The target was a transporter-associated domain-containing protein from Megamonas funiformis, possibly a single domain of it. Its binding site consisted mostly of loops, with a short stretch of helix and some strand residues.

Target sequence: MPSIDDEDEDPQIIERQDGTWLVDGLISIEEFKEKFDIEELPEEDRDHFHTLGGFVVSYLGHIPTASEHFVWDEFRFEVVDMDRVRVDKILITRIPAPEEPLE

The starting design, a helical minibinder of 75 residues: PSAAERYALYRRRFEESLPRLREPLPVDEYREQLANAEEFLEVFRENPGDPSYEELLIVYIGVLRRKLEEAIAAQ

All structures and effects on binding described here were predicted by computation, and none was measured in an experiment.

The site combined the nonpolar side chains of F49, V57, I63 and V85 with polar and charged ones, including R46, D47, H62, R84 and R86. The binder met it mainly through its third helix, with further contacts from its first helix and two loops. Each round applied a set of mutations to the running best, which was initially the starting design.

## Round 1

E15→D/R22→N/L56→E/R66→Y made the design far less likely to bind, by the model. The variant could not be placed reliably on the target, so only the old contacts offered clues. R22 had formed a salt bridge with target E68, R66 another with target D47, and L56 had rested against target I63 and V85. Removing both arginines while putting a charge on a nonpolar patch was plausibly costly.

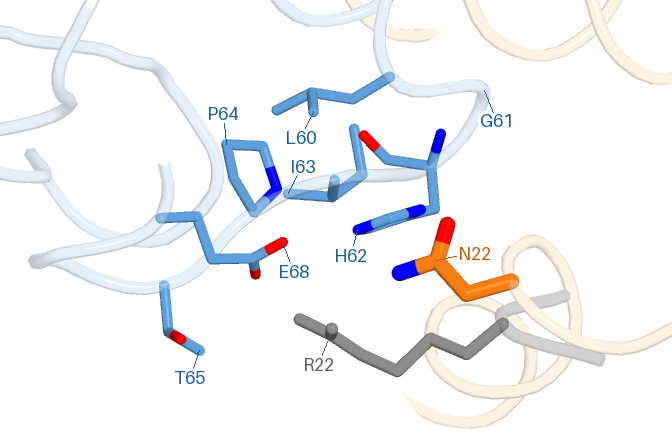
R22→N, overlaid on the earlier pose near target H62, I63 and E68, with the old side chain gray, the new one orange and target residues blue. Each close-up shows one of several predicted models, with close polar atoms joined by dashes; the text goes by what most predictions agree on, which may be fewer bonds.

## Round 2

With Y53→F/L56→E, binding was far less likely, by the model, and no dependable arrangement emerged. Both original side chains had touched target V85. Phenylalanine lacks only the hydroxyl of tyrosine, whereas glutamate replaces hydrocarbon with a strongly hydrated charge, making L56→E the likelier cause.

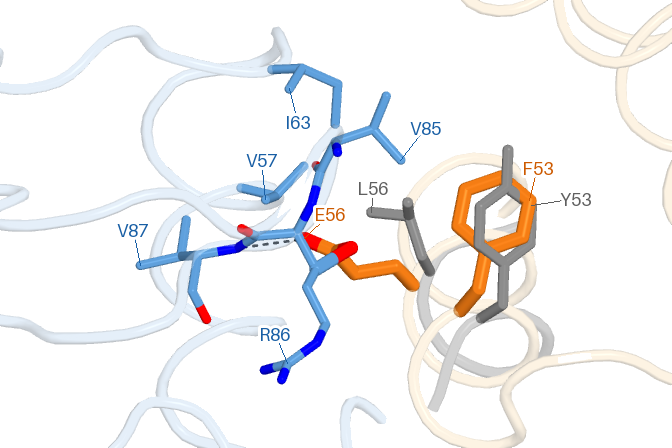
L56→E and Y53→F beside target I63, V85 and R86.

## Round 3

D50→G/L56→E left the design less likely to bind, by the model. Glycine gave up the salt bridge from D50 to target R86. E56 lay against target G53, V57 and R86 and hydrogen-bonded to the backbone of V87, but the leucine's contacts with target I63 and V85 were gone. Binder E15 and L18 also lost touch with target V85. The new contacts apparently did not repay these losses.

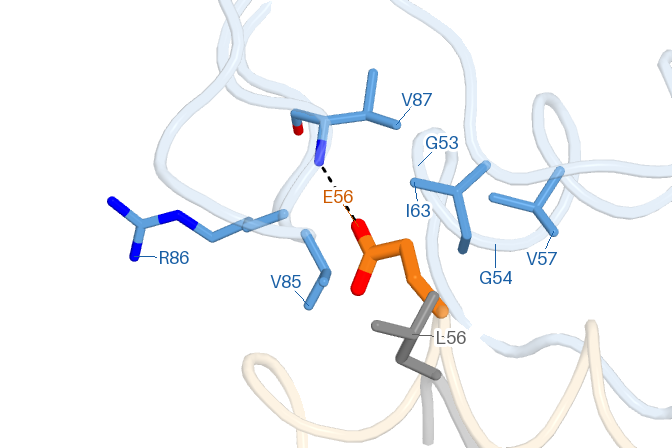
L56→E among target V57, I63, V85, R86 and V87.

## Round 4

After R22→A/K67→L, the design was about as likely to bind as before, by the model, and the starting design remained the running best. A22 still touched target H62 but could not keep the arginine's hydrogen bonds or its bridge to target E68. L67 only grazed target G61, whose backbone K67 had hydrogen-bonded. These polar links seemed dispensable, perhaps because water could satisfy the same groups.

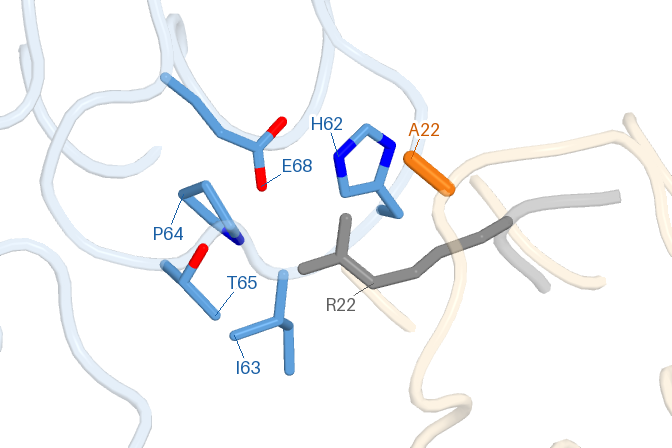
R22→A near target H62, I63 and E68.

## Round 5

R11→K/E15→D/Q33→M/E55→G gave a variant that the model judged much less likely to bind. None of the new residues held a lasting contact. E55 had hydrogen-bonded to the backbone of target H50 and T51 and to the T51 side chain, a suitable setting for a carboxylate. Its removal may have mattered most, although E15's contact with target V85 disappeared too, and glycine can weaken a helix.

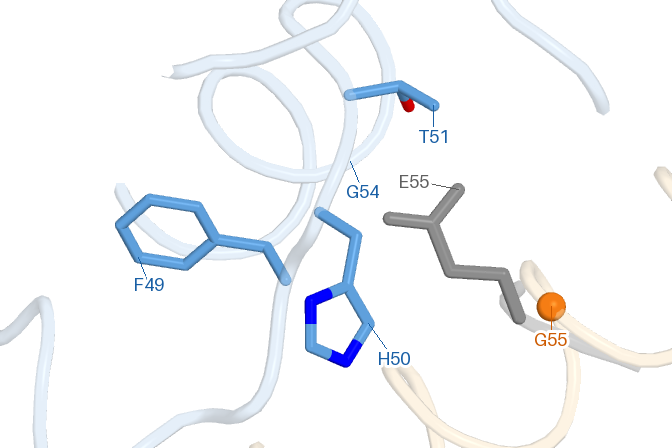
E55→G beside target F49, H50 and T51.

## Round 6

The mutations R22→K/E55→D/R66→K/K67→R made binding far less likely, by the model, although every charge was conserved. K22 kept the bridge to target E68, and R67 the hydrogen bond to target G61. However, the shorter D55 merely brushed target H50, and K66 lost the arginine's links to target D47 and S58. Reach and hydrogen-bond geometry therefore appeared to matter beyond charge alone.

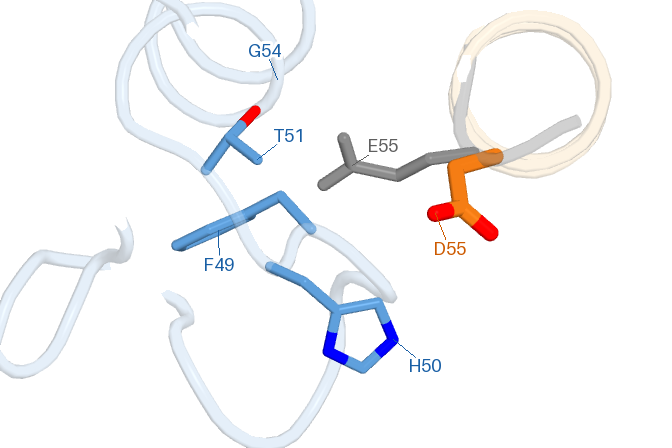
E55→D with target H50, T51 and G54.

## Round 7

G62→R/A73→R made the design more likely to bind, by the model, and both mutations entered the running best. G62 had scarcely reached target D47, whereas R62 lay against both D47 and H48. A long, positive side chain plausibly suited that acidic neighbor, and arginine also favors a helix more than glycine does. R73 made no lasting contact, but its contribution was not tested separately. Elsewhere, binder S52 gained contact with target L26, and binder L56 with target R86, while backbone hydrogen bonds to target I63 and S58 were lost.

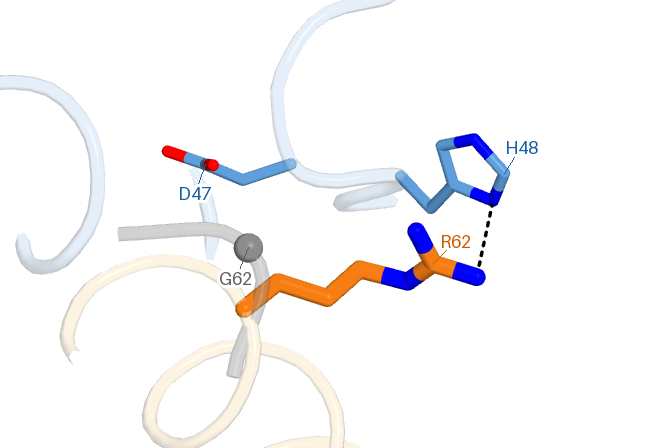
G62→R next to target D47 and H48.

## Round 8

With E39→R/L56→N, the design became far less likely to bind than the running best, by the model. Position 39 had no regular partner before or after. N56 hydrogen-bonded to the backbone of target V87 but gave up the leucine's contact with target V85, and binder R22 let go of target H62 and E68. Although binder Y53 gained hydrogen bonds, the result again suggested that a polar group was a poor replacement for L56.

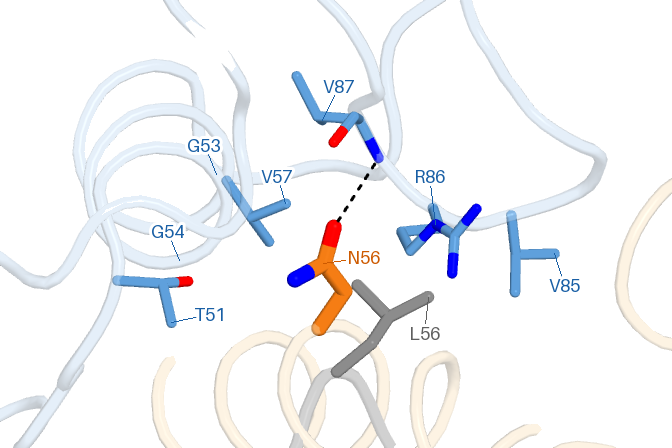
L56→N among target V57, V85, R86 and V87.

## Round 9

R45→E/P51→E left the likelihood of binding essentially unchanged, by the model, and the pair was not carried forward. Neither position engaged the target consistently in either form, which probably explained why the shift toward negative charge was tolerated here.

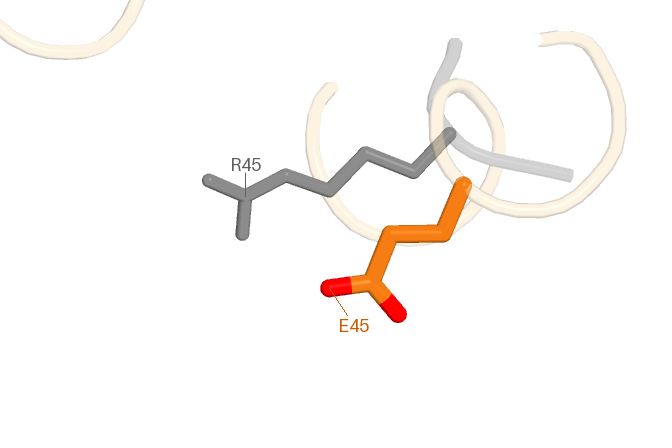
R45→E, with no target residue close enough to be drawn.

## Round 10

L18→K/S52→A/L56→V/Y60→T produced a design far less likely to bind, by the model. L18 had leaned on target I63, and Y60 on target H62 and I63, but their replacements made only glancing contacts. A52 lacked the hydroxyl that had bonded to target R86. V56 still touched target I63, V85 and R86, so the damage may have come largely from the other three mutations.

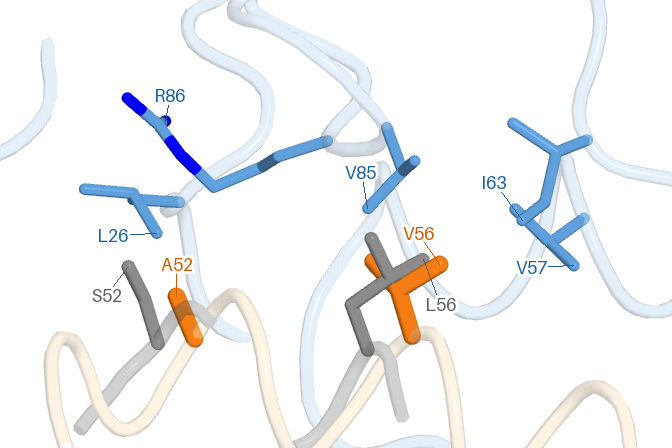
L56→V and S52→A near target L26, I63, V85 and R86.

## Round 11

Under L18→F/L56→K/R62→F/R66→W, binding became much less likely, by the model. No trustworthy placement was found, leaving the new contacts unknown. In the old arrangement, K56 would have brought a positive charge beside target V85 and R86. The aromatic rings at 62 and 66 would also have deprived target D47 of both neighboring arginines.

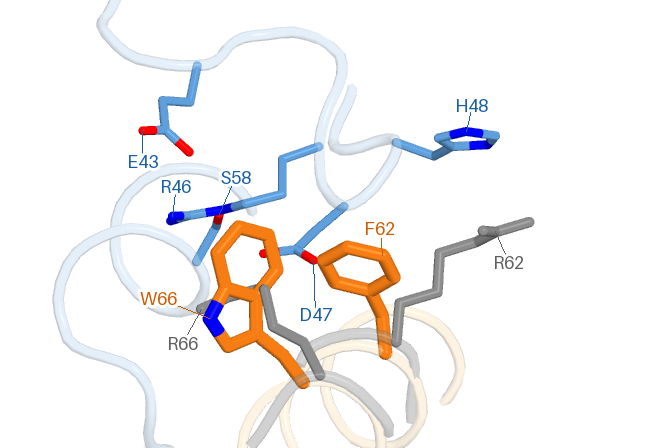
R62→F and R66→W, overlaid on the earlier pose near target R46, D47 and H48.

## Round 12

V59→W/Y60→I was far less likely to bind, by the model, and its position on the target was uncertain. V59 had fitted against target F49, where a bulky indole may have found too little room. Isoleucine also removed the broad ring that Y60 had presented to target H62 and I63. Hydrophobic character alone was seemingly not enough to preserve the fit.

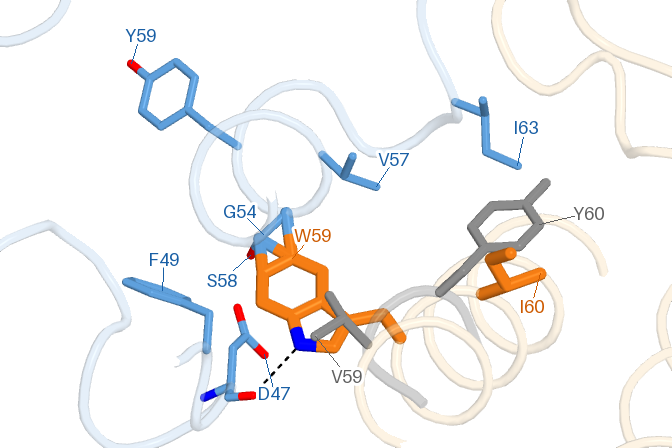
V59→W and Y60→I with target F49, V57, S58 and I63.

## Round 13

For F14→Y/R22→F/S52→H/R66→A, the model found binding far less likely and gave no reliable complex. The small S52 had sat against target L26 while hydrogen-bonding to target R86, so histidine may have crowded that space. Tyrosine added a hydroxyl where F14 had met target I63 and V85, and alanine removed R66's bridge to target D47. Any of these could have contributed.

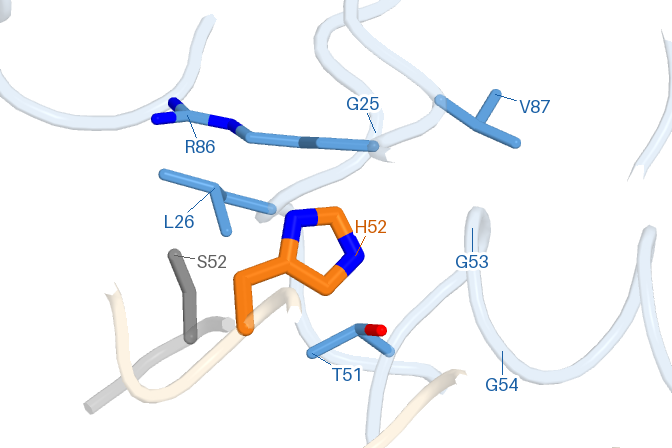
S52→H near target L26, T51 and R86.

## Round 14

E23→F/E39→R/F40→Y/R45→E gave a design more likely to bind, by the model, and all four mutations were carried forward. None of the old residues had held a lasting contact. Now F23 rested on target H62, a plausible pairing of rings, and Y40, with its added hydroxyl, hydrogen-bonded to target R84. R39 and E45 remained without steady partners.

Binder E15 also gained a salt bridge to target R84, and binder Y53 a hydrogen bond to the backbone of target D83, while binder R22 released target H62 and E68. The contacts pointed to F23 and Y40, though neither was tested alone.

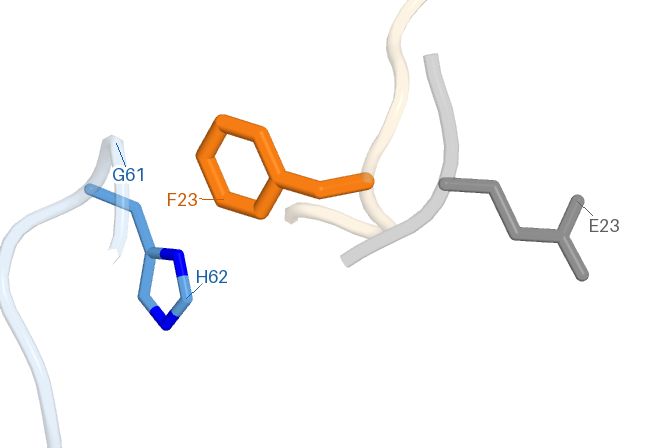
E23→F beside target G61 and H62.

## Round 15

F14→A/E55→R made binding far less likely, by the model. Alanine could not replace the ring that had covered target I63 and V85. Binder L18 lost the same patch, which binder P19 now touched, suggesting a shift of the first helix, and Y40 lost its bond to target R84. E55 had by this stage only skimmed target H50 and T51, and R55 found no partner. The missing ring was thus the more apparent cause, although the charge reversal could not be excluded.

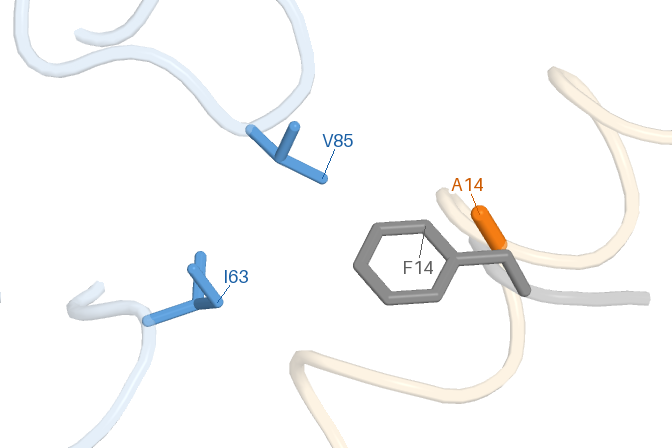
F14→A with target I63 and V85.

## Round 16

With P24→N/P51→E, the design was much less likely to bind, by the model. Neither position made a steady contact before or after, so direct interactions did not explain the result. Elsewhere, binder F14 lost target I63 and V85, and binder F23 lost target H62. Since P51→E had been tolerated in round 9, albeit in a different background, one possibility was that the rigid P24 had held the loop bearing F23 in place.

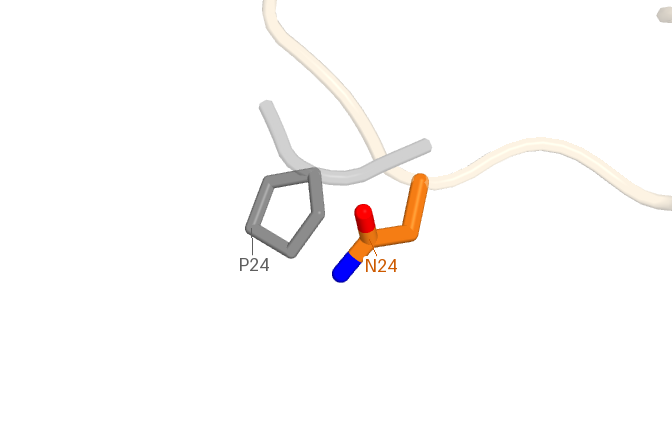
P24→N in a binder loop, with no target residue near enough to show.

## What the target favored

The best design overall came from round 14. It carried E23→F/E39→R/F40→Y/R45→E/G62→R/A73→R, had a confidently predicted interface, and was more likely to bind than the starting design, by the model.

Final sequence: PSAAERYALYRRRFEESLPRLRFPLPVDEYREQLANAERYLEVFEENPGDPSYEELLIVYIRVLRRKLEEAIRAQ

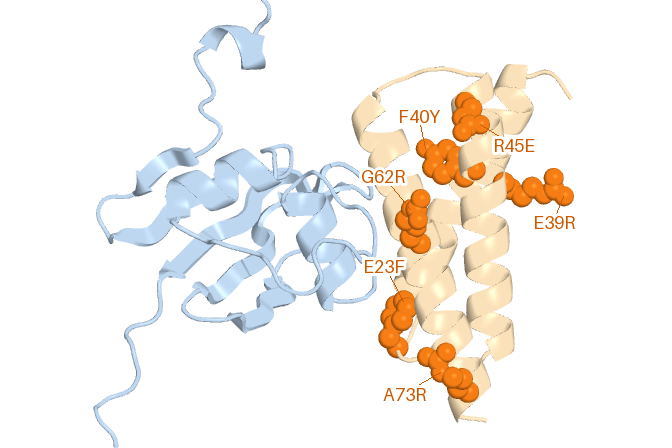
The whole final complex, with the target pale blue, the binder pale orange and the side chains that differ from the start as orange spheres.

The predictions favored a binder that covered target I63 and V85 with substantial nonpolar or aromatic side chains, supplied by F14, L18, L56 and Y60, and that set a compact V59 against target F49. Around this center they favored matched polar groups. Binder D50 and the small S52 met target R86, binder E15 and Y40 met target R84, and binder Y53 bonded to target D83. The long arginines at binder positions 62 and 66 flanked target D47, while the ring of F23 lay on target H62.

Because mutations always came in groups, the lessons for single positions remained inferences. The most consistent was to avoid a charged or polar residue at binder position 56, since every such variant was predicted to be less likely to bind. The predictions also disfavored sets that removed the rings at 14 or 60, enlarged 52 or 59, or replaced E55, R66 or the loop residue P24. They were more forgiving of losing the polar contacts of binder R22 and K67.